Variants of a minibinder against a SpoIIAA-like protein

The target is a SpoIIAA-like protein from Alphaproteobacteria.

Target sequence: MAVSYEFSPEDNLCVWSMSGRLTANVMVGIVLAARADAGWSNDYNFLTIITNASLADVSADDTATLVHQLAELDTPRADGKRKRAAVVCSDEMAAGLLVYYELHSRTERMTDERFFRSEAAARAWLTGPAD

Starting binder sequence: SLYDELERILEKDAKKMTYDEKYDLFKTMMNRIIDELVEKNKGKVTDKEKIKALGRAYEIYRDIAKQ

Structure prediction before any mutation:
């Protein structure tokens, strides 16, 4: 299992990379670490890239716990706009999870969360005009 | 029920469906589940109740996908 973050100030992004068995504790931990990094900005949008992830073990309750814990860590942008969060995942097992996660996140988090199958499409949305 | 309909579709066709087809199916069925829930309760449905109904649909998917 691997999680990491990288800042892209030129694109106004924090890029999250995730693989393997993902748990709420690991994901919360990497968010806390990124927020403590000197390069962190509350204004960054998020790009999450999920590869080779073990998503079949993620229950509806696990998803609810993750969304709630991540919502506790959300910080508003200085401009008051919702942060855009793109998730890139092409795992065939993920379709139902990602729809459920997207709908749940919109009710609890300060982010406009959307799912993409390609990084290029995600980046185009993240850098394009706001709706 | 819409849950039974979702289960039948997944059991019959899921392994033959593409990612996009599965995504569209789940989005369609989850929206229909919410619409039915809202109609049955005359529009008085909390976000928590919506999420619980969607979680049930996701668990059906998860159980079949583990097979």

All structures and outcomes here are computed predictions, not measurements, and real binding may differ.

1. When K66→V is modeled in the binder, the complex is destabilized relative to the starting sequence. In binder helix 3, K66 rests against target A56, whereas the valine variant cannot be placed reliably on the target. Lysine's reach or charge may matter here. The starting binder remains the parent sequence.

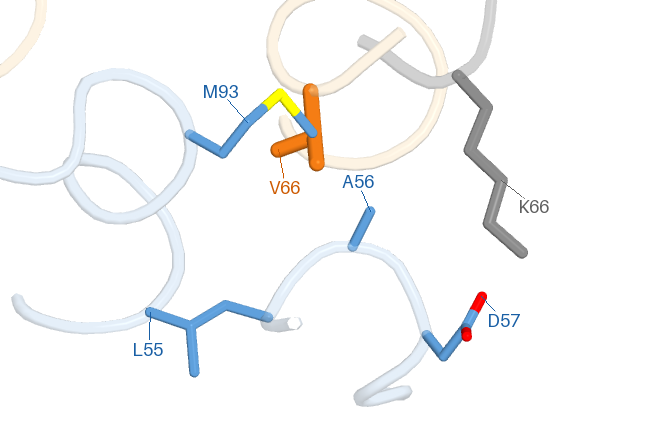
K66→V overlaid on the parent's pose near target L55, A56, D57 and M93, with the old side chain in gray, the new one in orange and target residues in blue. Only one of the repeated predictions is pictured each time, with dashes for its possible hydrogen bonds; only those that persist from model to model count as bonds in the text.

2. Carrying Y19→F, the binder is predicted to attach more firmly. In binder helix 2, Y19 lies against target D91, E92, A95 and R117. Phenylalanine keeps these contacts and adds target A94 and F115, suggesting that the ring settles better among nonpolar groups without its hydroxyl. The replacement is carried forward.

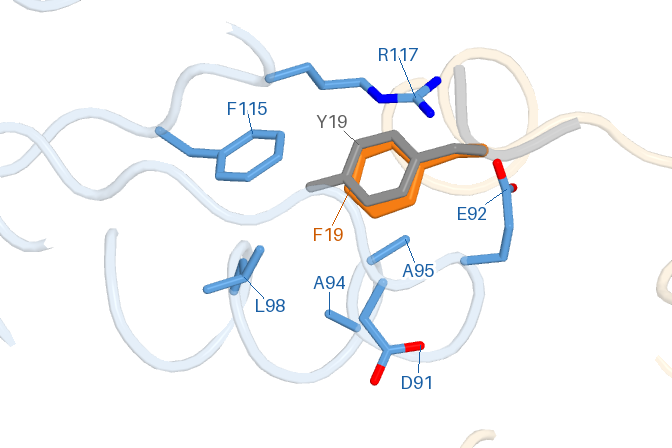
Y19→F among target D91, E92, A94, A95, F115 and R117.

3. Once Y23→L is made, the binder is expected to grip far more loosely than the parent sequence does. In binder helix 2, Y23 touches target V99 and F115 and hydrogen-bonds to target E102. Leucine has neither ring nor hydroxyl, and no dependable binding arrangement emerges. This variant alone cannot show which loss matters, and it is dropped.

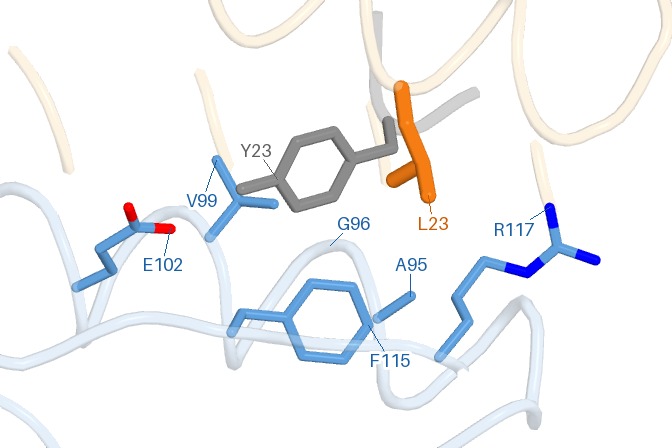
Y23→L near target A95, V99, E102 and F115.

4. F26→R/E59→R yields a binder predicted to hold the target much less firmly than the parent sequence. Binder F26, in helix 2, covers target G96 and V99, while binder E59, in helix 3, touches target A60 and hydrogen-bonds to its backbone. The variant's placement is uncertain. A charge on a nonpolar patch and the loss of a hydrogen-bond acceptor could each be costly, but their effects cannot be separated. Neither replacement is kept.

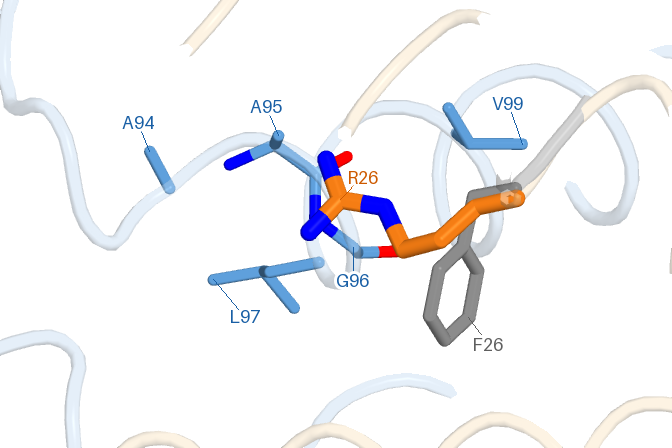
F26→R overlaid on the parent's pose near target A95, G96, L97 and V99.

5. Predicted binding by the L54→A variant surpasses that of the parent sequence. Leucine in binder helix 3 contacts target Y100 and L103, while alanine reaches only Y100. Elsewhere, binder Y61 gains a hydrogen bond to the backbone of target G96, and binder R62 loses one to that of target V58. The smaller side chain may let the helix seat more comfortably. A54 joins the parent sequence.

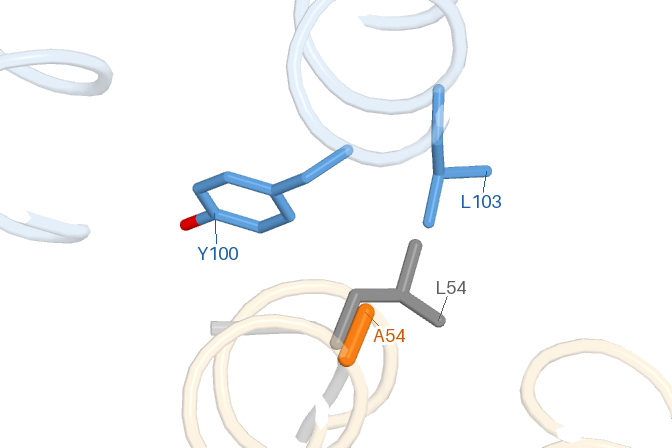
L54→A beside target Y100 and L103.

6. Once A14→L is made, the computed interaction is strengthened. This position in binder helix 1 has no consistent contact with the target before or after, so the contacts do not explain the gain. Leucine might improve packing within the binder itself. It is carried forward.

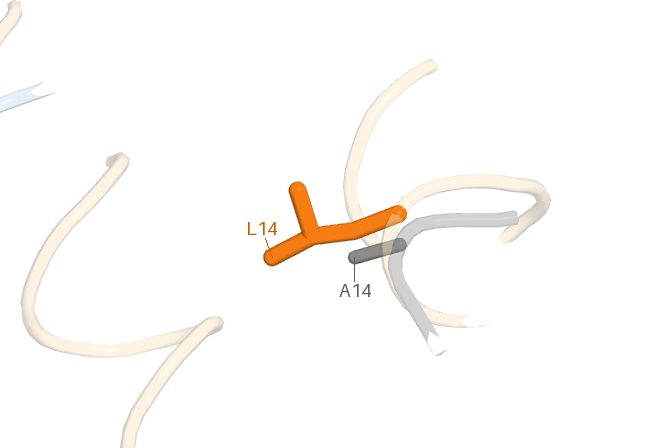
A14→L, with no target residue near enough to draw.

7. When E59→V/R62→F is modeled, the complex is strongly destabilized. Both positions lie in binder helix 3, where E59 hydrogen-bonds to the backbone of target A60 and R62 to the backbone of target loop residues A56, D57 and V58. The variant has no convincing docked position. Exposed backbone probably needs polar partners, which valine and phenylalanine cannot supply, though neither replacement can be blamed alone. The parent sequence stands.

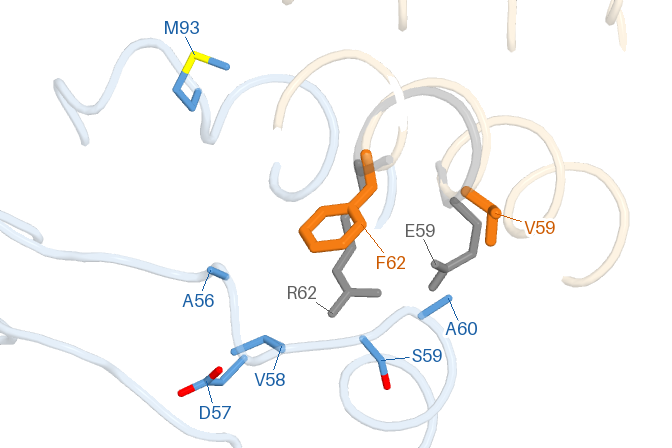
E59→V/R62→F near target A56, D57, V58, S59 and A60.

8. Carrying A54→M, the binder is expected to attach less firmly. Alanine touches only target Y100, and methionine extends from binder helix 3 to target L103 as well, as leucine does. Meanwhile, packing is lost between binder I51 and target Y100, and between binder D20 and target R117. Bulk here seems to disturb the fit elsewhere, and A54 stays.

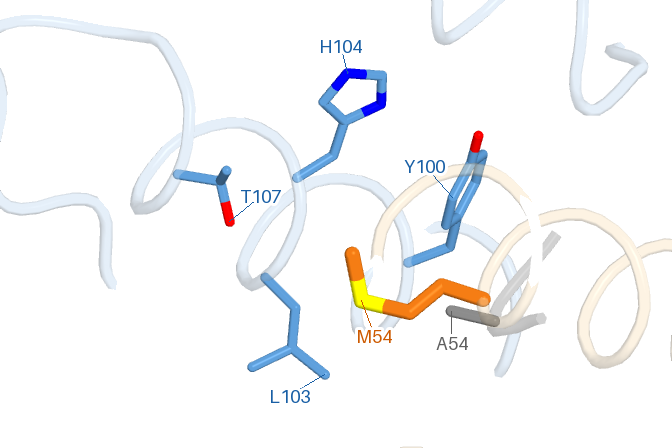
A54→M facing target Y100, L103, H104 and T107.

9. Once D20→E is made, the binder is predicted to grip about as tightly as the parent sequence does. Aspartate in binder helix 2 both packs against target R117 and forms a salt bridge with it. Glutamate retains the salt bridge, so either length of acidic side chain appears to serve. D20 is retained.

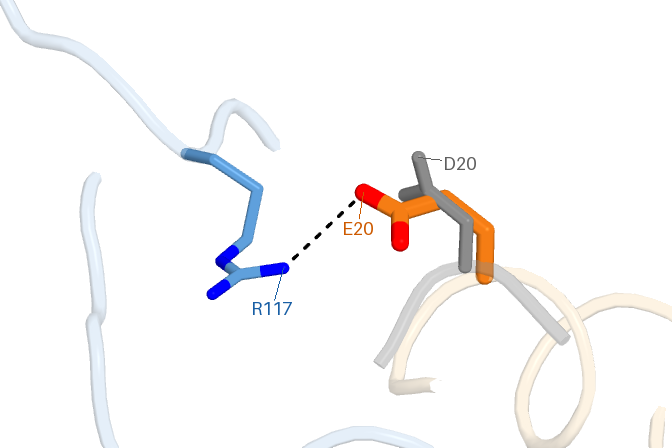
D20→E beside target R117.

10. K22→Q/F26→M yields a binder whose modeled grip is about as firm as that of the parent sequence. In binder helix 2, position 22 trades a salt bridge with target E92 for a hydrogen bond to its backbone, and position 26 keeps target V99 but loses G96. Binder I34, Y58 and Y61 gain contacts with target L103, V58 and M93, respectively, while binder K27 leaves target V99 and binder M30 leaves target L103. The gains and losses may cancel. Neither replacement is adopted.

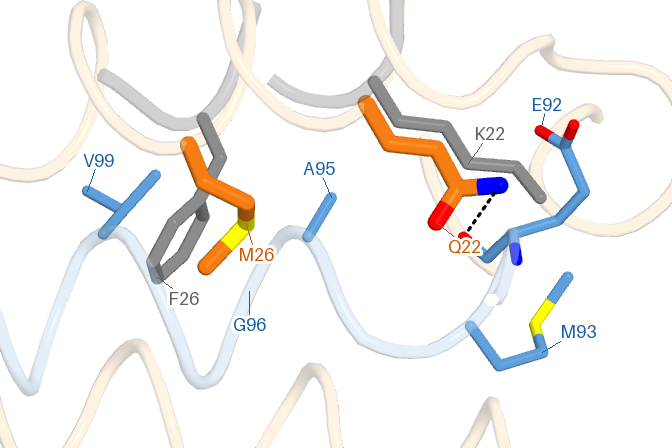
K22→Q/F26→M near target E92, M93, G96 and V99.

11. Predicted binding by the F19→H variant trails far behind that of the parent sequence. In the current parent, F19 of binder helix 2 lies against target A95 and R117. Histidine keeps R117 but leaves A95 for the polar target residues S90, D91 and E92, and binder Y61 loses its hydrogen bond to target G96. Together with the tyrosine comparison, this suggests a preference for a nonpolar ring. F19 stays.

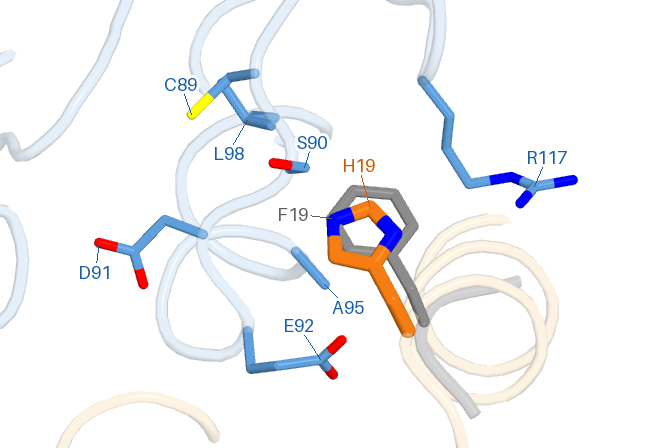
F19→H among target S90, D91, E92, A95 and R117.

12. Once K22→R/Y23→F is made, the modeled interaction is strengthened. In binder helix 2, position 22 exchanges its salt bridge with target E92 for a hydrogen bond to that residue's backbone and packing against target M93. Binder position 23 gives up its hydrogen bond to target E102, keeps V99 and adds A95 and F115. Target M93 also gains packing from binder L14 and a backbone hydrogen bond with binder Y61, while binder D20 stops packing against target R117. Set beside Y23→L, this suggests that the ring matters more than the hydroxyl, although the gain cannot be assigned to either replacement. Both are carried forward.

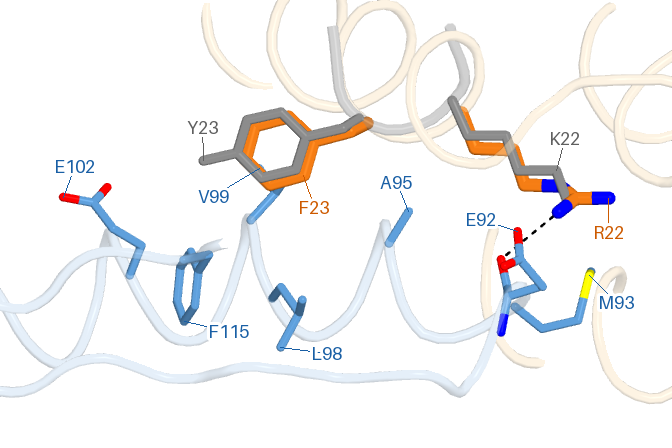
K22→R/Y23→F near target E92, M93, A95, V99, E102 and F115.

13. When E59→D/A65→I is modeled, the complex is greatly destabilized. In binder helix 3, the shorter D59 keeps the backbone hydrogen bond to target A60 but no longer packs against it, and I65 presses on target M93, which alanine only grazes. Binder K66 gains contact with target A56, but binder R22, F23 and M30 lose their packing against target M93, F115 and L103, respectively. Either replacement might shift the binder enough to loosen helix 2. Both are dropped.

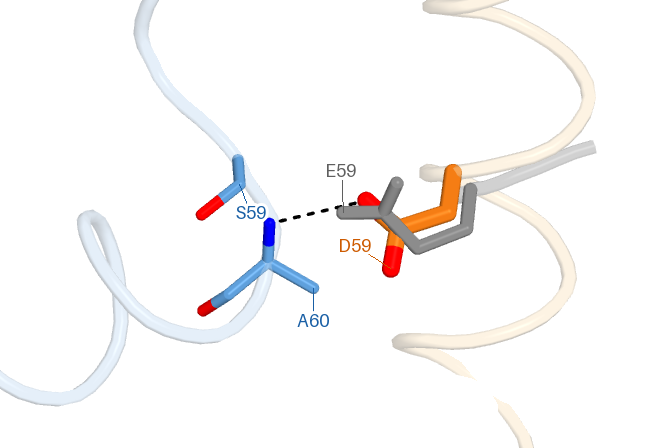
E59→D beside target S59 and A60.

14. Carrying K66→M, the binder is predicted to attach far less firmly. In the current parent sequence, K66 of binder helix 3 forms a salt bridge with target D57, and with methionine the complex is poorly defined. Methionine has a similar length but no charge, so this result and K66→V both point to a role for the positive charge. K66 stays.

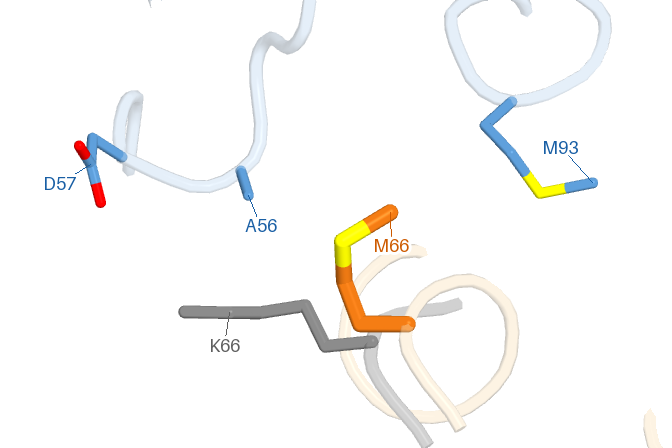
K66→M near target A56, D57 and M93.

15. Once Y61→F is made, the binder is expected to grip much more loosely than the parent sequence does. In binder helix 3, Y61 lies against target M93 and G96 and hydrogen-bonds to the backbone of both. Removing just the hydroxyl leaves no trustworthy placement, which suggests that these bonds help anchor the binder. The variant is set aside.

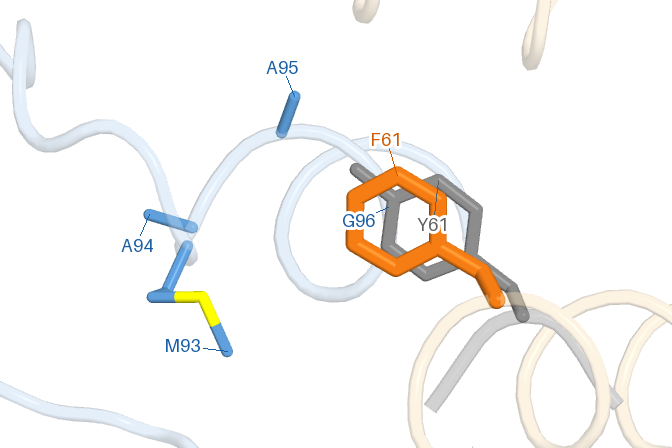
Y61→F beside target M93, A94, A95 and G96.

16. Y61→W yields a binder predicted to grip less firmly than the parent sequence. Tryptophan in binder helix 3 keeps the backbone hydrogen bond to target M93 but loses the one to G96, and its packing moves from target M93 and G96 to A95 and G96. Binder R22 gains a salt bridge with target E92, and binder M30 reaches target Y100. Retaining a hydrogen-bond donor may explain why the loss is milder than with phenylalanine. Y61 is retained.

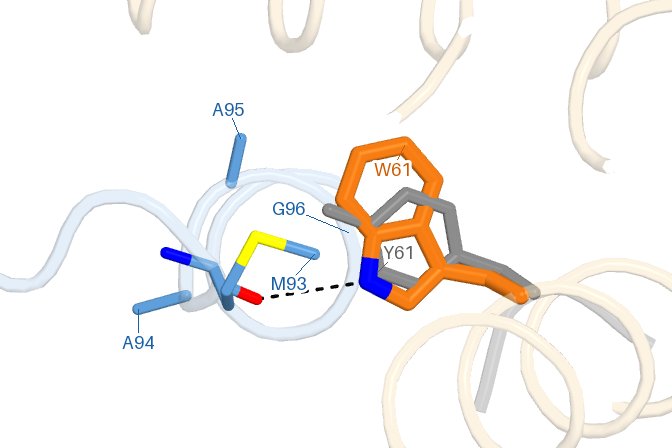
Y61→W beside target M93, A94, A95 and G96.

17. Computed binding by the A54→R variant trails that of the parent sequence. Arginine in binder helix 3 adds target L103 to alanine's contact with target Y100. Binder F23 and K66 pick up target L98 and A56, respectively, and binder M30 moves from target V99 to Y100, but binder I51 loses target Y100 and T107. As with methionine, a long side chain appears to gain its contact at the expense of I51. A54 stays.

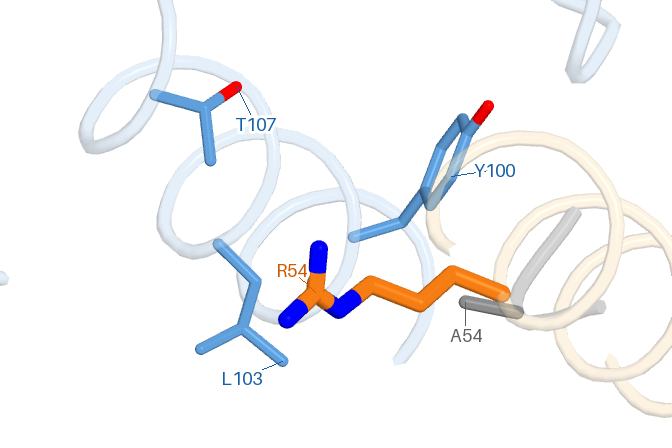
A54→R facing target Y100, L103 and T107.

The best design overall is variant 12, which carries A14→L/Y19→F/K22→R/Y23→F/L54→A relative to the start. It is predicted to bind far better than the starting binder, and its interface is modeled with confidence.

Final binder sequence: SLYDELERILEKDLKKMTFDERFDLFKTMMNRIIDELVEKNKGKVTDKEKIKAAGRAYEIYRDIAKQ

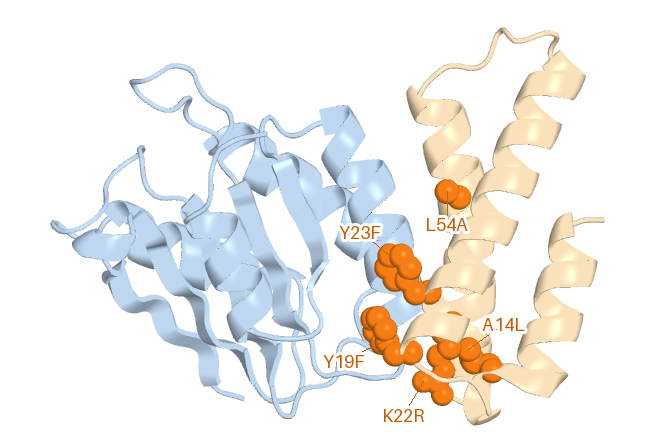
The whole final complex, with the target in pale blue, the binder in pale orange and side chains that differ from the start as orange spheres.

The predictions favor a binder that covers the largely nonpolar target helix around A95, G96, V99, Y100 and L103 and offers polar partners to the nearby backbone. On binder helix 2, that means a nonpolar ring at 19 and an aromatic ring at 23, supported by hydrophobic side chains at 26 and 30. Either acidic residue serves at binder position 20, opposite target R117. Binder R22 is favored in combination with F23, and L14 in helix 1 helps for reasons that remain unclear.

On binder helix 3, the predictions favor a small residue at 54, leaving I51 to lie against target Y100, H104 and T107. They also favor tyrosine at binder position 61, bonding to the backbone of target M93 and G96, and lysine at 66, near target D57. Binder Y58, E59 and R62 hydrogen-bond to the target backbone in the stretch from A56 to A60, although Y58 is never varied and the other two are replaced only in paired changes.

The changes to avoid in the binder, by these predictions, are a polar ring at 19, leucine at 23, bulk at 54, loss of the hydroxyl at 61 and nonpolar residues at 66. The paired replacements F26→R/E59→R, E59→V/R62→F and E59→D/A65→I are also strongly disfavored.